# A nanobody against FtcR, side chain by side chain

The starting design is a 118-residue nanobody that sits on the flagellar transcriptional regulator FtcR, from Hyphomicrobiales, mainly through CDR2. All structures and outcomes here come from a structure prediction model, and none has been tested experimentally.

Target, possibly a single domain of FtcR: REGSEPEIDGEPLPLPRRERRILEYLASNRGRRVTKTQVFNAIYGIFDEEVEENVVESHISKLRKKLREKLGHDPIDSKRFLGYRLVF

Starting nanobody: QVQLVETGGGLVQPGGSLKLSCAASGSIISLYSVGWYRQAPGKQRELVATMIGRIIFHSEDSVKGRFTISRDNAKNTVYLQMNSLKPEDTAVYYCNARYQEYVGLEYWGQGTQVTVSS

Predicted structure:
């Protein structure tokens, strides 16, 4: 499914696989807030041993930067302890 | 309360084109997302394309290159242009819209049948 890149203003948004899966997960939640744990469980499986949930923060930081570059603003809203959502 | 009505479905030969319309009874400018889903017989409903702000998501590259989602805010209408149609595109196509992130105002149309067969 790696060829299914999202688009912004008619141009593809190339993303590393983990960042793309996070964006897709946030989009599939339709603006509802999801926790770091929910994001982690959505993109990592039981065979991803020794991966800790805080890696999600690093992926989201990189994703925010790329989205900000294309959109001119950061569409990922975060609330401490409550998680992340995609806004417009 | 918003109602969504899909039109433009029908029977078409492989390689043909259709343009689906989704008319909304209210303004679509303030929507969180607008999009198209489809459901083939015996299968689960799947995303075709959706717009969230300025970001467009597609289900697969084959759809992305053939199907284009757009909207006309003045007409409160969302479109799906479908080109190079294949028999596997046969499904009921549904329009979907959401207004708020926390309250979850989500609306579905009743669907329009698209049938691609020779």
């Amino acid at each position: 499914r790696e060829g299914s890149e999202p688009e912004i203003d008619g141009e593809p948004l190339p993303l590393p696989r983990r960042e793309r899966r996070i964006l897709e997960y946030l989009a599939s939640n339709r603006g509802r807030r999801v926790t770091k744990t929910q994001v982690f469980n959505a993109i990592y499986g039981i065979f991803d041993e020794e991966v800790e949930e805080n890696v999600v923060e690093s992926h989201i930081s990189k994703l925010r930067k790329k989205l900000r570059e294309k959109l001119g603003h950061d569409p990922i809203d975060s609330k401490r302890f409550l998680g992340y959502r995609l806004v417009f | 309360q918003v109602q969504l009505v899909e039109t433009g479905g029908g029977l078409v030969q492989p390689g043909g084109s259709l343009k689906l319309s989704c008319a909304a009874s209210g303004s679509i400018i303030s929507l969180y997302s607008v999009g198209w889903y489809r459901q083939a017989p015996g299968k689960q409903r799947e995303l075709v394309a959706t717009m969230i702000g300025r970001i467009i998501f597609h289900s697969e590259d084959s759809v992305k290159g053939r199907f284009t989602i757009s909207r006309d805010n003045a007409k409160n209408t969302v479109y799906l242009q479908m080109n190079s149609l294949k028999p596997e595109d046969t499904a009921v196509y549904y329009c979907n819209a959401r207004y708020q992130e926390y309250v979850g105002l989500e609306y579905w149309g009743q669907g329009t049948q698209v049938t691609v067969s020779s």

Numbering is sequential along each chain. The binder's CDR2 runs beside the target's N-terminal loop, with I56 making a backbone hydrogen bond to E7 and F57 resting on P6, L23 and A27. From CDR1, Y32 lies across the target's R30, G31, L86 and F88, while R98 and E106 of CDR3 meet R30.

Each mutant is built on, and compared with, the best design so far: the reference. Mutations are always in the binder, and the residues they touch are the target's.

## CDR2 and CDR3 at the interface

The first mutant is I52->T + G104->P. I52, in CDR2, rests on A27, while G104, in CDR3, has no lasting contact. Binding-wise, the variant is predicted to be essentially unchanged, so the reference stays. T52 touches F88 instead, and P104 remains off the target. Small gains and losses elsewhere may cancel out.

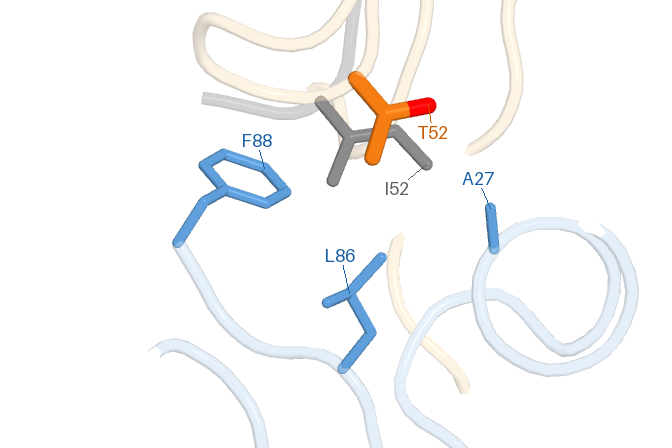
I52->T near A27, L86 and F88, with the old side chain gray, the new one orange and target residues blue. Each close-up shows one of several predicted models, with close polar atoms joined by dashes; the text follows the consensus of the predictions, so the two can differ.

Next is R54->I + R98->D. R54 forms a salt bridge with D9, lies against L71 and hydrogen-bonds to its backbone. R98 bonds to the backbone of R30, close to the positive charges of R30 and R32. Predicted affinity falls sharply, and the model cannot place the binder reliably. Isoleucine cannot make R54's polar bonds, and aspartate is probably too short to replace R98, though either change could be responsible.

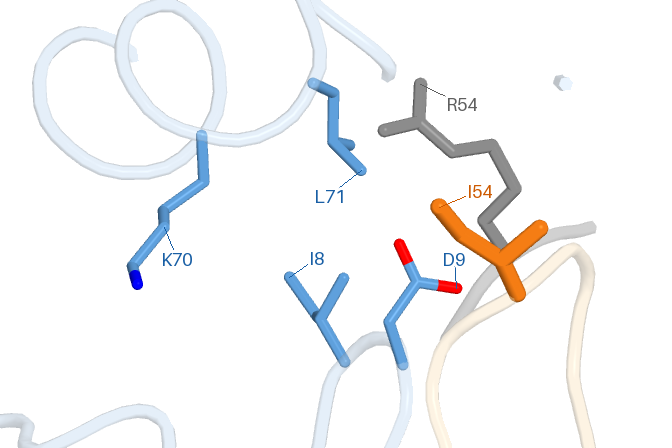
R54->I beside I8, D9, K70 and L71.

In H58->R + E101->I, the CDR2 histidine only grazes S4 and E7, and the CDR3 glutamate has no stable partner. The pair appears inconsequential for predicted binding and is not kept. R58 gains a salt bridge to E7 and a backbone bond to S4, and I101 settles against R30 and R32. Losing the bridge from E106 to R30 may offset these gains.

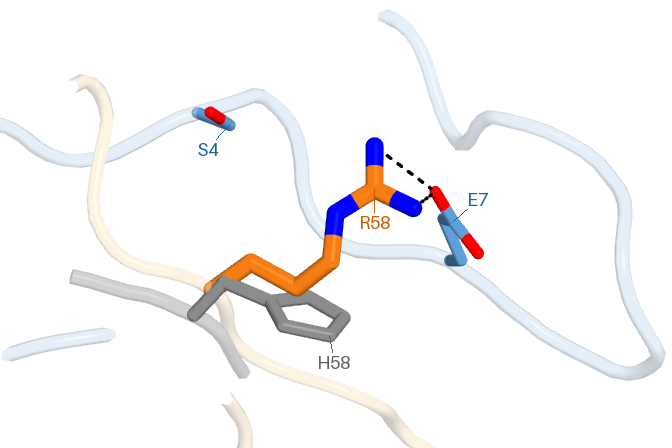
H58->R with S4 and E7.

## The helix face and the patch around F88

L31->K + S59->F changes two peripheral residues: L31 in CDR1 brushes F88, and S59 in CDR2 brushes S4. Predicted binding is greatly improved, and this becomes the reference. K31 stays marginal, but F59 lies on A27 and S28, small helix residues that leave room for a ring. The binder also shifts, so that S33 and T50 hydrogen-bond to R30 while Y32 lets go of it. The ring is the likelier cause, although it is not tested alone.

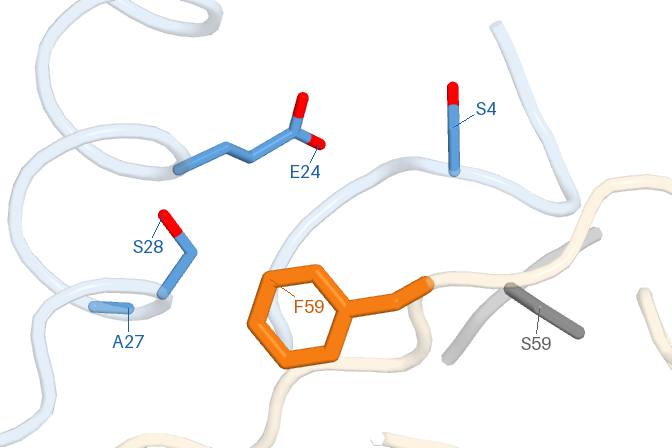
S59->F among S4, E24, A27 and S28.

Then comes I52->T + Q100->M. I52 now touches A27, L86 and F88, while Q100 in CDR3 lies on F88 and hydrogen-bonds to it and to R85. Modelled affinity rises, and both mutations carry forward. T52 keeps L86 and F88, and M100 covers G31 and F88 while retaining its backbone bond to R85. A flexible, nonpolar methionine plausibly suits this aromatic patch. I52->T made no evident difference earlier, but that was with another partner and pose, so the credit stays shared.

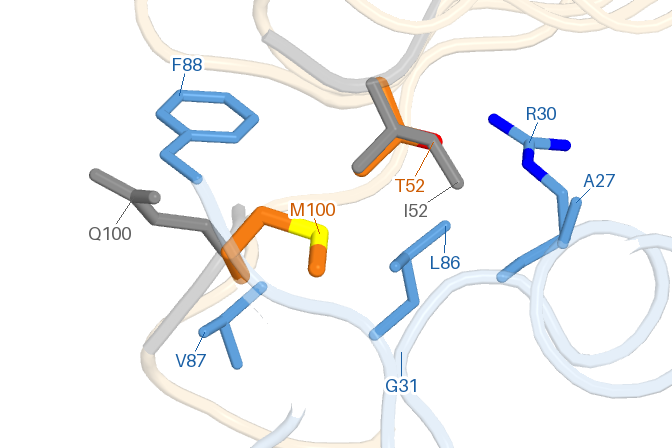
Q100->M and I52->T around G31, L86 and F88.

## Where CDR2 meets the N-terminal loop

H58->F + V103->P replaces a histidine still barely reaching S4 and E7, and a CDR3 valine with no regular contact. The pair appears beneficial to predicted binding and joins the reference. F58 lies along E7 and makes a backbone bond to S4, while N96 and R98 gain bonds to R30. P103 stays off the target, so any contribution is probably indirect, perhaps through stiffening CDR3.

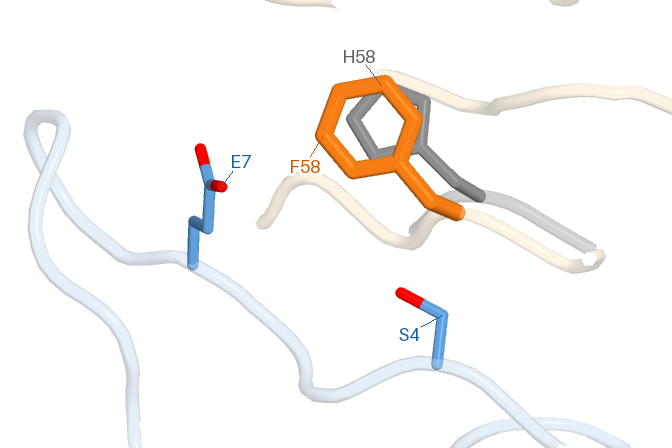
H58->F next to S4 and E7.

F57->I + F58->W alters adjacent rings, F57 against P6, R20, L23 and E24, and F58 against S4 and E7. Predicted binding is severely impaired, so the reference stands. The binder shifts: I57 loses its hold, W58 moves onto E24, A27 and S28, and R54 leaves L71. Shrinking one side chain while enlarging the next seems to push CDR2 out of register.

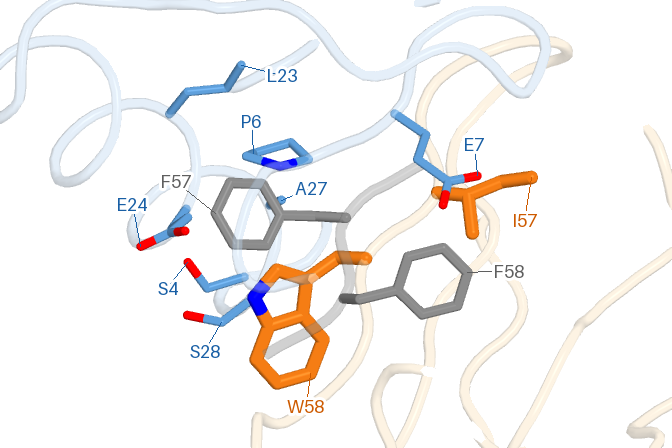
F57->I and F58->W near P6, E7, L23, E24, A27 and S28.

With F59->Y + M100->E, the residues replaced cover E24, A27 and S28, and G31 and F88, respectively. Computed affinity drops steeply, and no dependable pose emerges. Both mutations put polar groups where nonpolar ones fit, and burying a hydroxyl or a charge without a partner is likely costly.

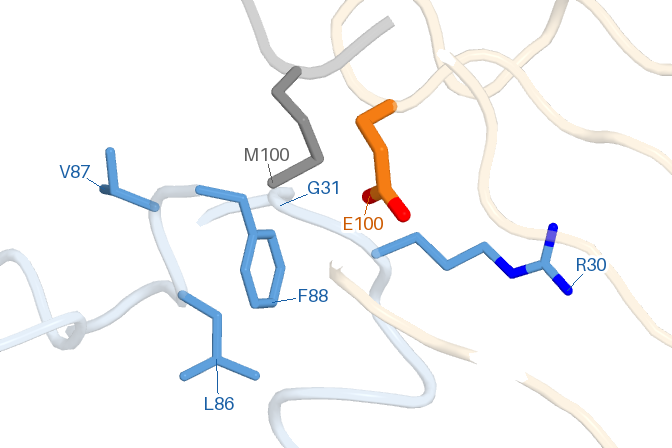
M100->E near R30, G31, L86 and F88.

F58->Y + F59->Y adds a hydroxyl to the ring on E7 and another to the ring on the helix. The pair appears highly detrimental to predicted binding, again leaving no reliable pose. F59->Y is common to this mutant and the previous one, which suggests, without proving, that the helix face has no room for the hydroxyl.

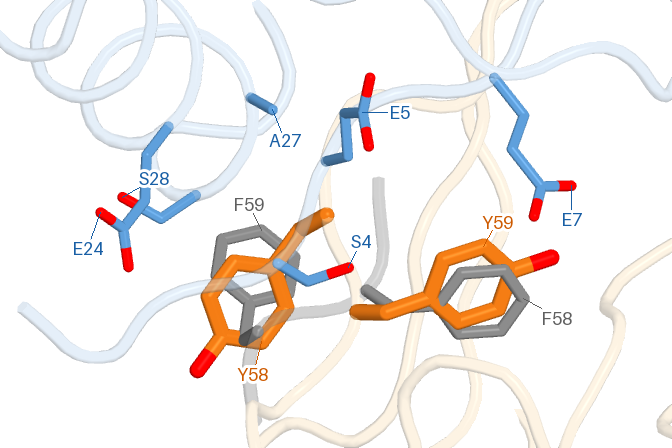
F58->Y and F59->Y overlaid on the reference pose, near S4, E7, E24, A27 and S28.

## Around R30 and the neighbouring helix

In S33->E + R98->F, the CDR1 serine hydrogen-bonds to R30, while R98 lies against R30 and R32 and bonds to the backbone of N29 and R30. Predicted binding is impaired, and the reference is unchanged. E33 does form a salt bridge with R30, but F98 cannot make the arginine's hydrogen bonds, and Y37 loses its own to R30. Matching charges apparently does not repay the loss of that network.

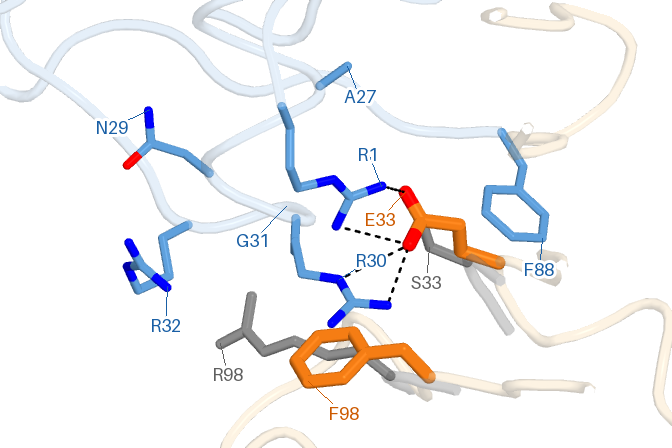
R98->F and S33->E around N29, R30, G31 and R32.

G35->N + F57->K changes a CDR1 glycine at the edge of R30 and the ring between P6 and L23. Modelled affinity falls a long way, with no convincing placement. Lysine would bring a charge into a largely nonpolar nook, and asparagine may crowd R30.

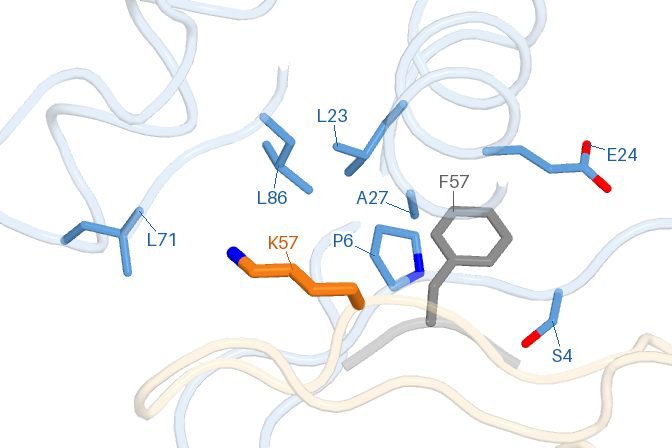
F57->K overlaid on the reference pose, near P6, L23, E24 and A27.

T50->M + F57->W enlarges two CDR2 residues: T50, which skims A27 and R30, and F57, which spans P6, R20, L23 and E24. The pair appears strongly detrimental to predicted binding. M50 reaches A27 and R30, but W57 holds only P6 and L23, and contacts with S28, P75 and L86 slip elsewhere. The added bulk may keep the surfaces from closing.

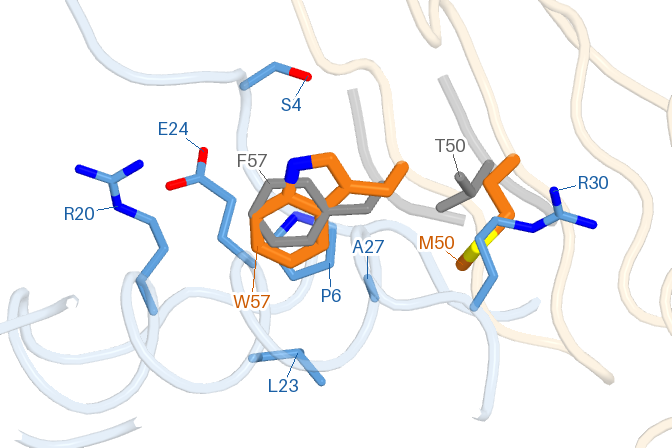
F57->W and T50->M among P6, R20, L23, E24, A27 and R30.

F58->S + R98->Q removes the ring on E7 and the arginine bonded to N29 and R30. Binding-wise, the mutant is predicted to be impaired. S58 hardly reaches S4, and Q98 rests on R30 without the backbone bonds. Relieving the repulsion from R32 seems insufficient to cover these losses.

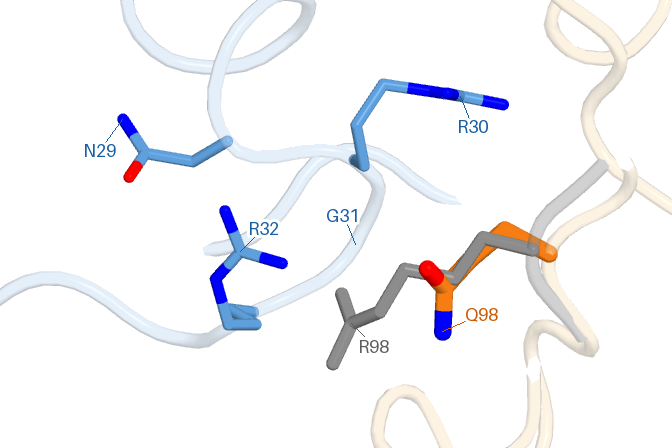
R98->Q with N29, R30, G31 and R32.

G53->S + F57->I pairs a CDR2 glycine just short of F88 with the ring on P6 and the helix. Predicted affinity falls. S53 touches F88, and I57 this time reaches P6, L23, E24 and A27, but neighbouring I55 and F58 lose I8 and E7. Isoleucine can evidently occupy the site, yet may support the surrounding contacts less well than phenylalanine.

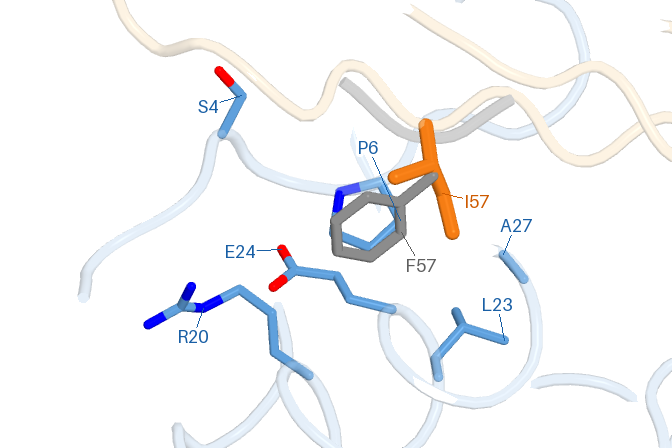
F57->I near P6, R20, L23, E24 and A27.

S33->R + A97->D changes the serine bonded to R30 and a CDR3 alanine that barely meets it. The pair appears very damaging to predicted binding, and the model finds no settled pose. R33 would put a bulky positive group beside R30, while D97 may disturb the base of CDR3.

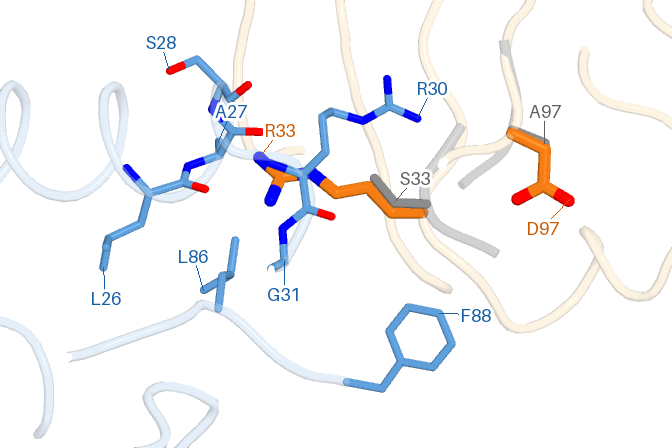
S33->R and A97->D overlaid on the reference pose, near A27, R30, G31 and F88.

## Along CDR2

In T52->M + I56->M, T52 sits on L86 and F88, and I56 pairs with E7 through its backbone. Predicted binding is weaker, so the reference holds. M56 preserves the backbone bond, and M52 extends to A27 and R30, while contacts with R20, S28 and P75 are lost elsewhere. With gains as well as losses, the contacts do not clearly explain the decline.

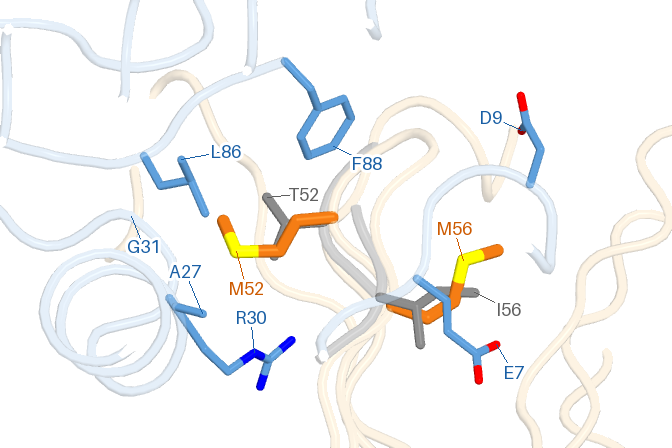
T52->M and I56->M near E7, A27, R30, L86 and F88.

R54->Y + F59->I replaces the arginine linking D9 and L71 and the ring on A27 and S28. Computed affinity plunges, and no trustworthy pose remains. Tyrosine cannot form the salt bridge, and branched isoleucine probably covers the helix less well than a flat ring.

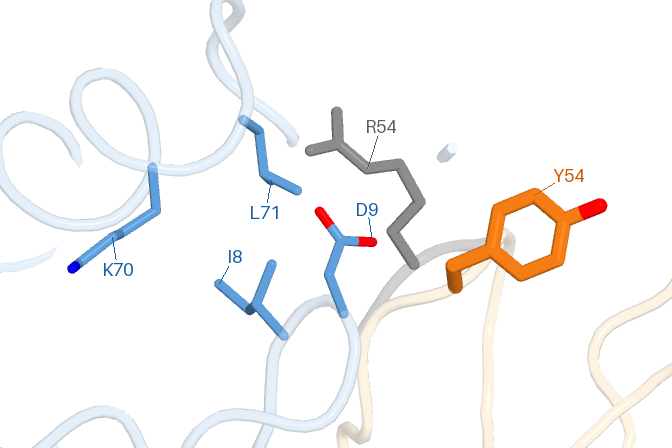
R54->Y overlaid on the reference pose, beside I8, D9, K70 and L71.

G35->K + F58->L changes the glycine bordering R30 and the ring along E7. The pair appears heavily detrimental to predicted binding and is not kept. L58 retains backbone bonding to S4 but loses E7. K35 presses a positive charge against R30, which loses hydrogen bonds from S33 and Y37, suggesting both crowding and repulsion.

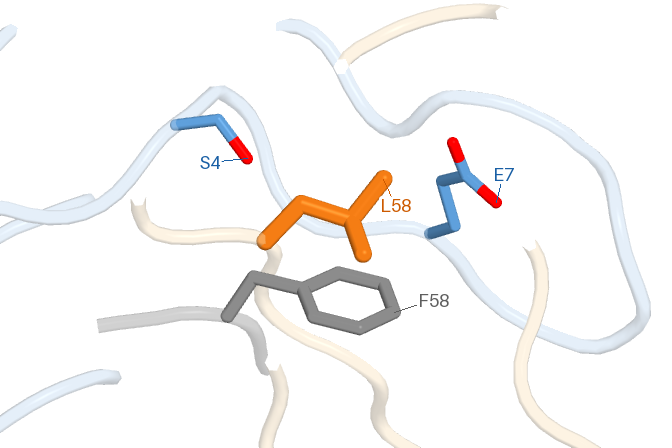
F58->L with S4 and E7.

## The whole interface

The best design carries L31->K + I52->T + H58->F + S59->F + Q100->M + V103->P. It has a confidently modelled interface and is predicted to bind far better than the start.

Final nanobody: QVQLVETGGGLVQPGGSLKLSCAASGSIISKYSVGWYRQAPGKQRELVATMTGRIIFFFEDSVKGRFTISRDNAKNTVYLQMNSLKPEDTAVYYCNARYMEYPGLEYWGQGTQVTVSS

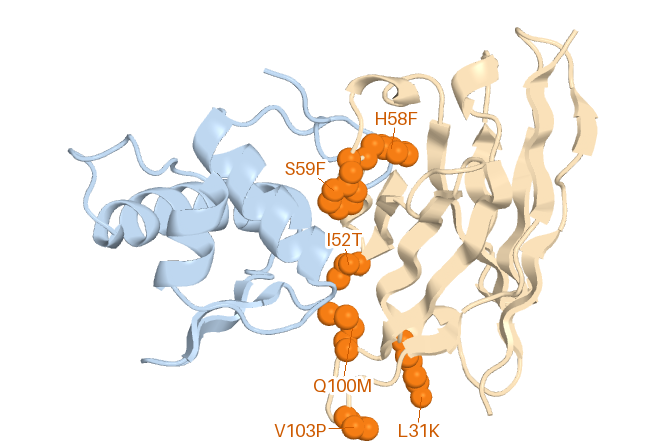
The final complex, with the target pale blue, the binder pale orange and side chains that differ from the start as orange spheres.

Because mutations came in pairs, preferences at single positions are inferences. The predictions favor a CDR2 that follows the target's N-terminal loop through backbone bonds and presents phenylalanines: F57 between P6 and L23, F58 along E7, and F59 on A27 and S28. They also favor an arginine at binder position 54 to link D9 and L71, with a compact threonine at 52 and a nonpolar methionine at 100 by the target's F88.

The target's R30 appears best served by hydrogen bonds from the binder's S33, Y37, N96 and R98, with G35 leaving it room. The predictions argue against positive charge at 33 or 35, extra bulk at 35 or 50, negative charge at 100, and replacing either arginine or any of those rings, even with tyrosine or tryptophan.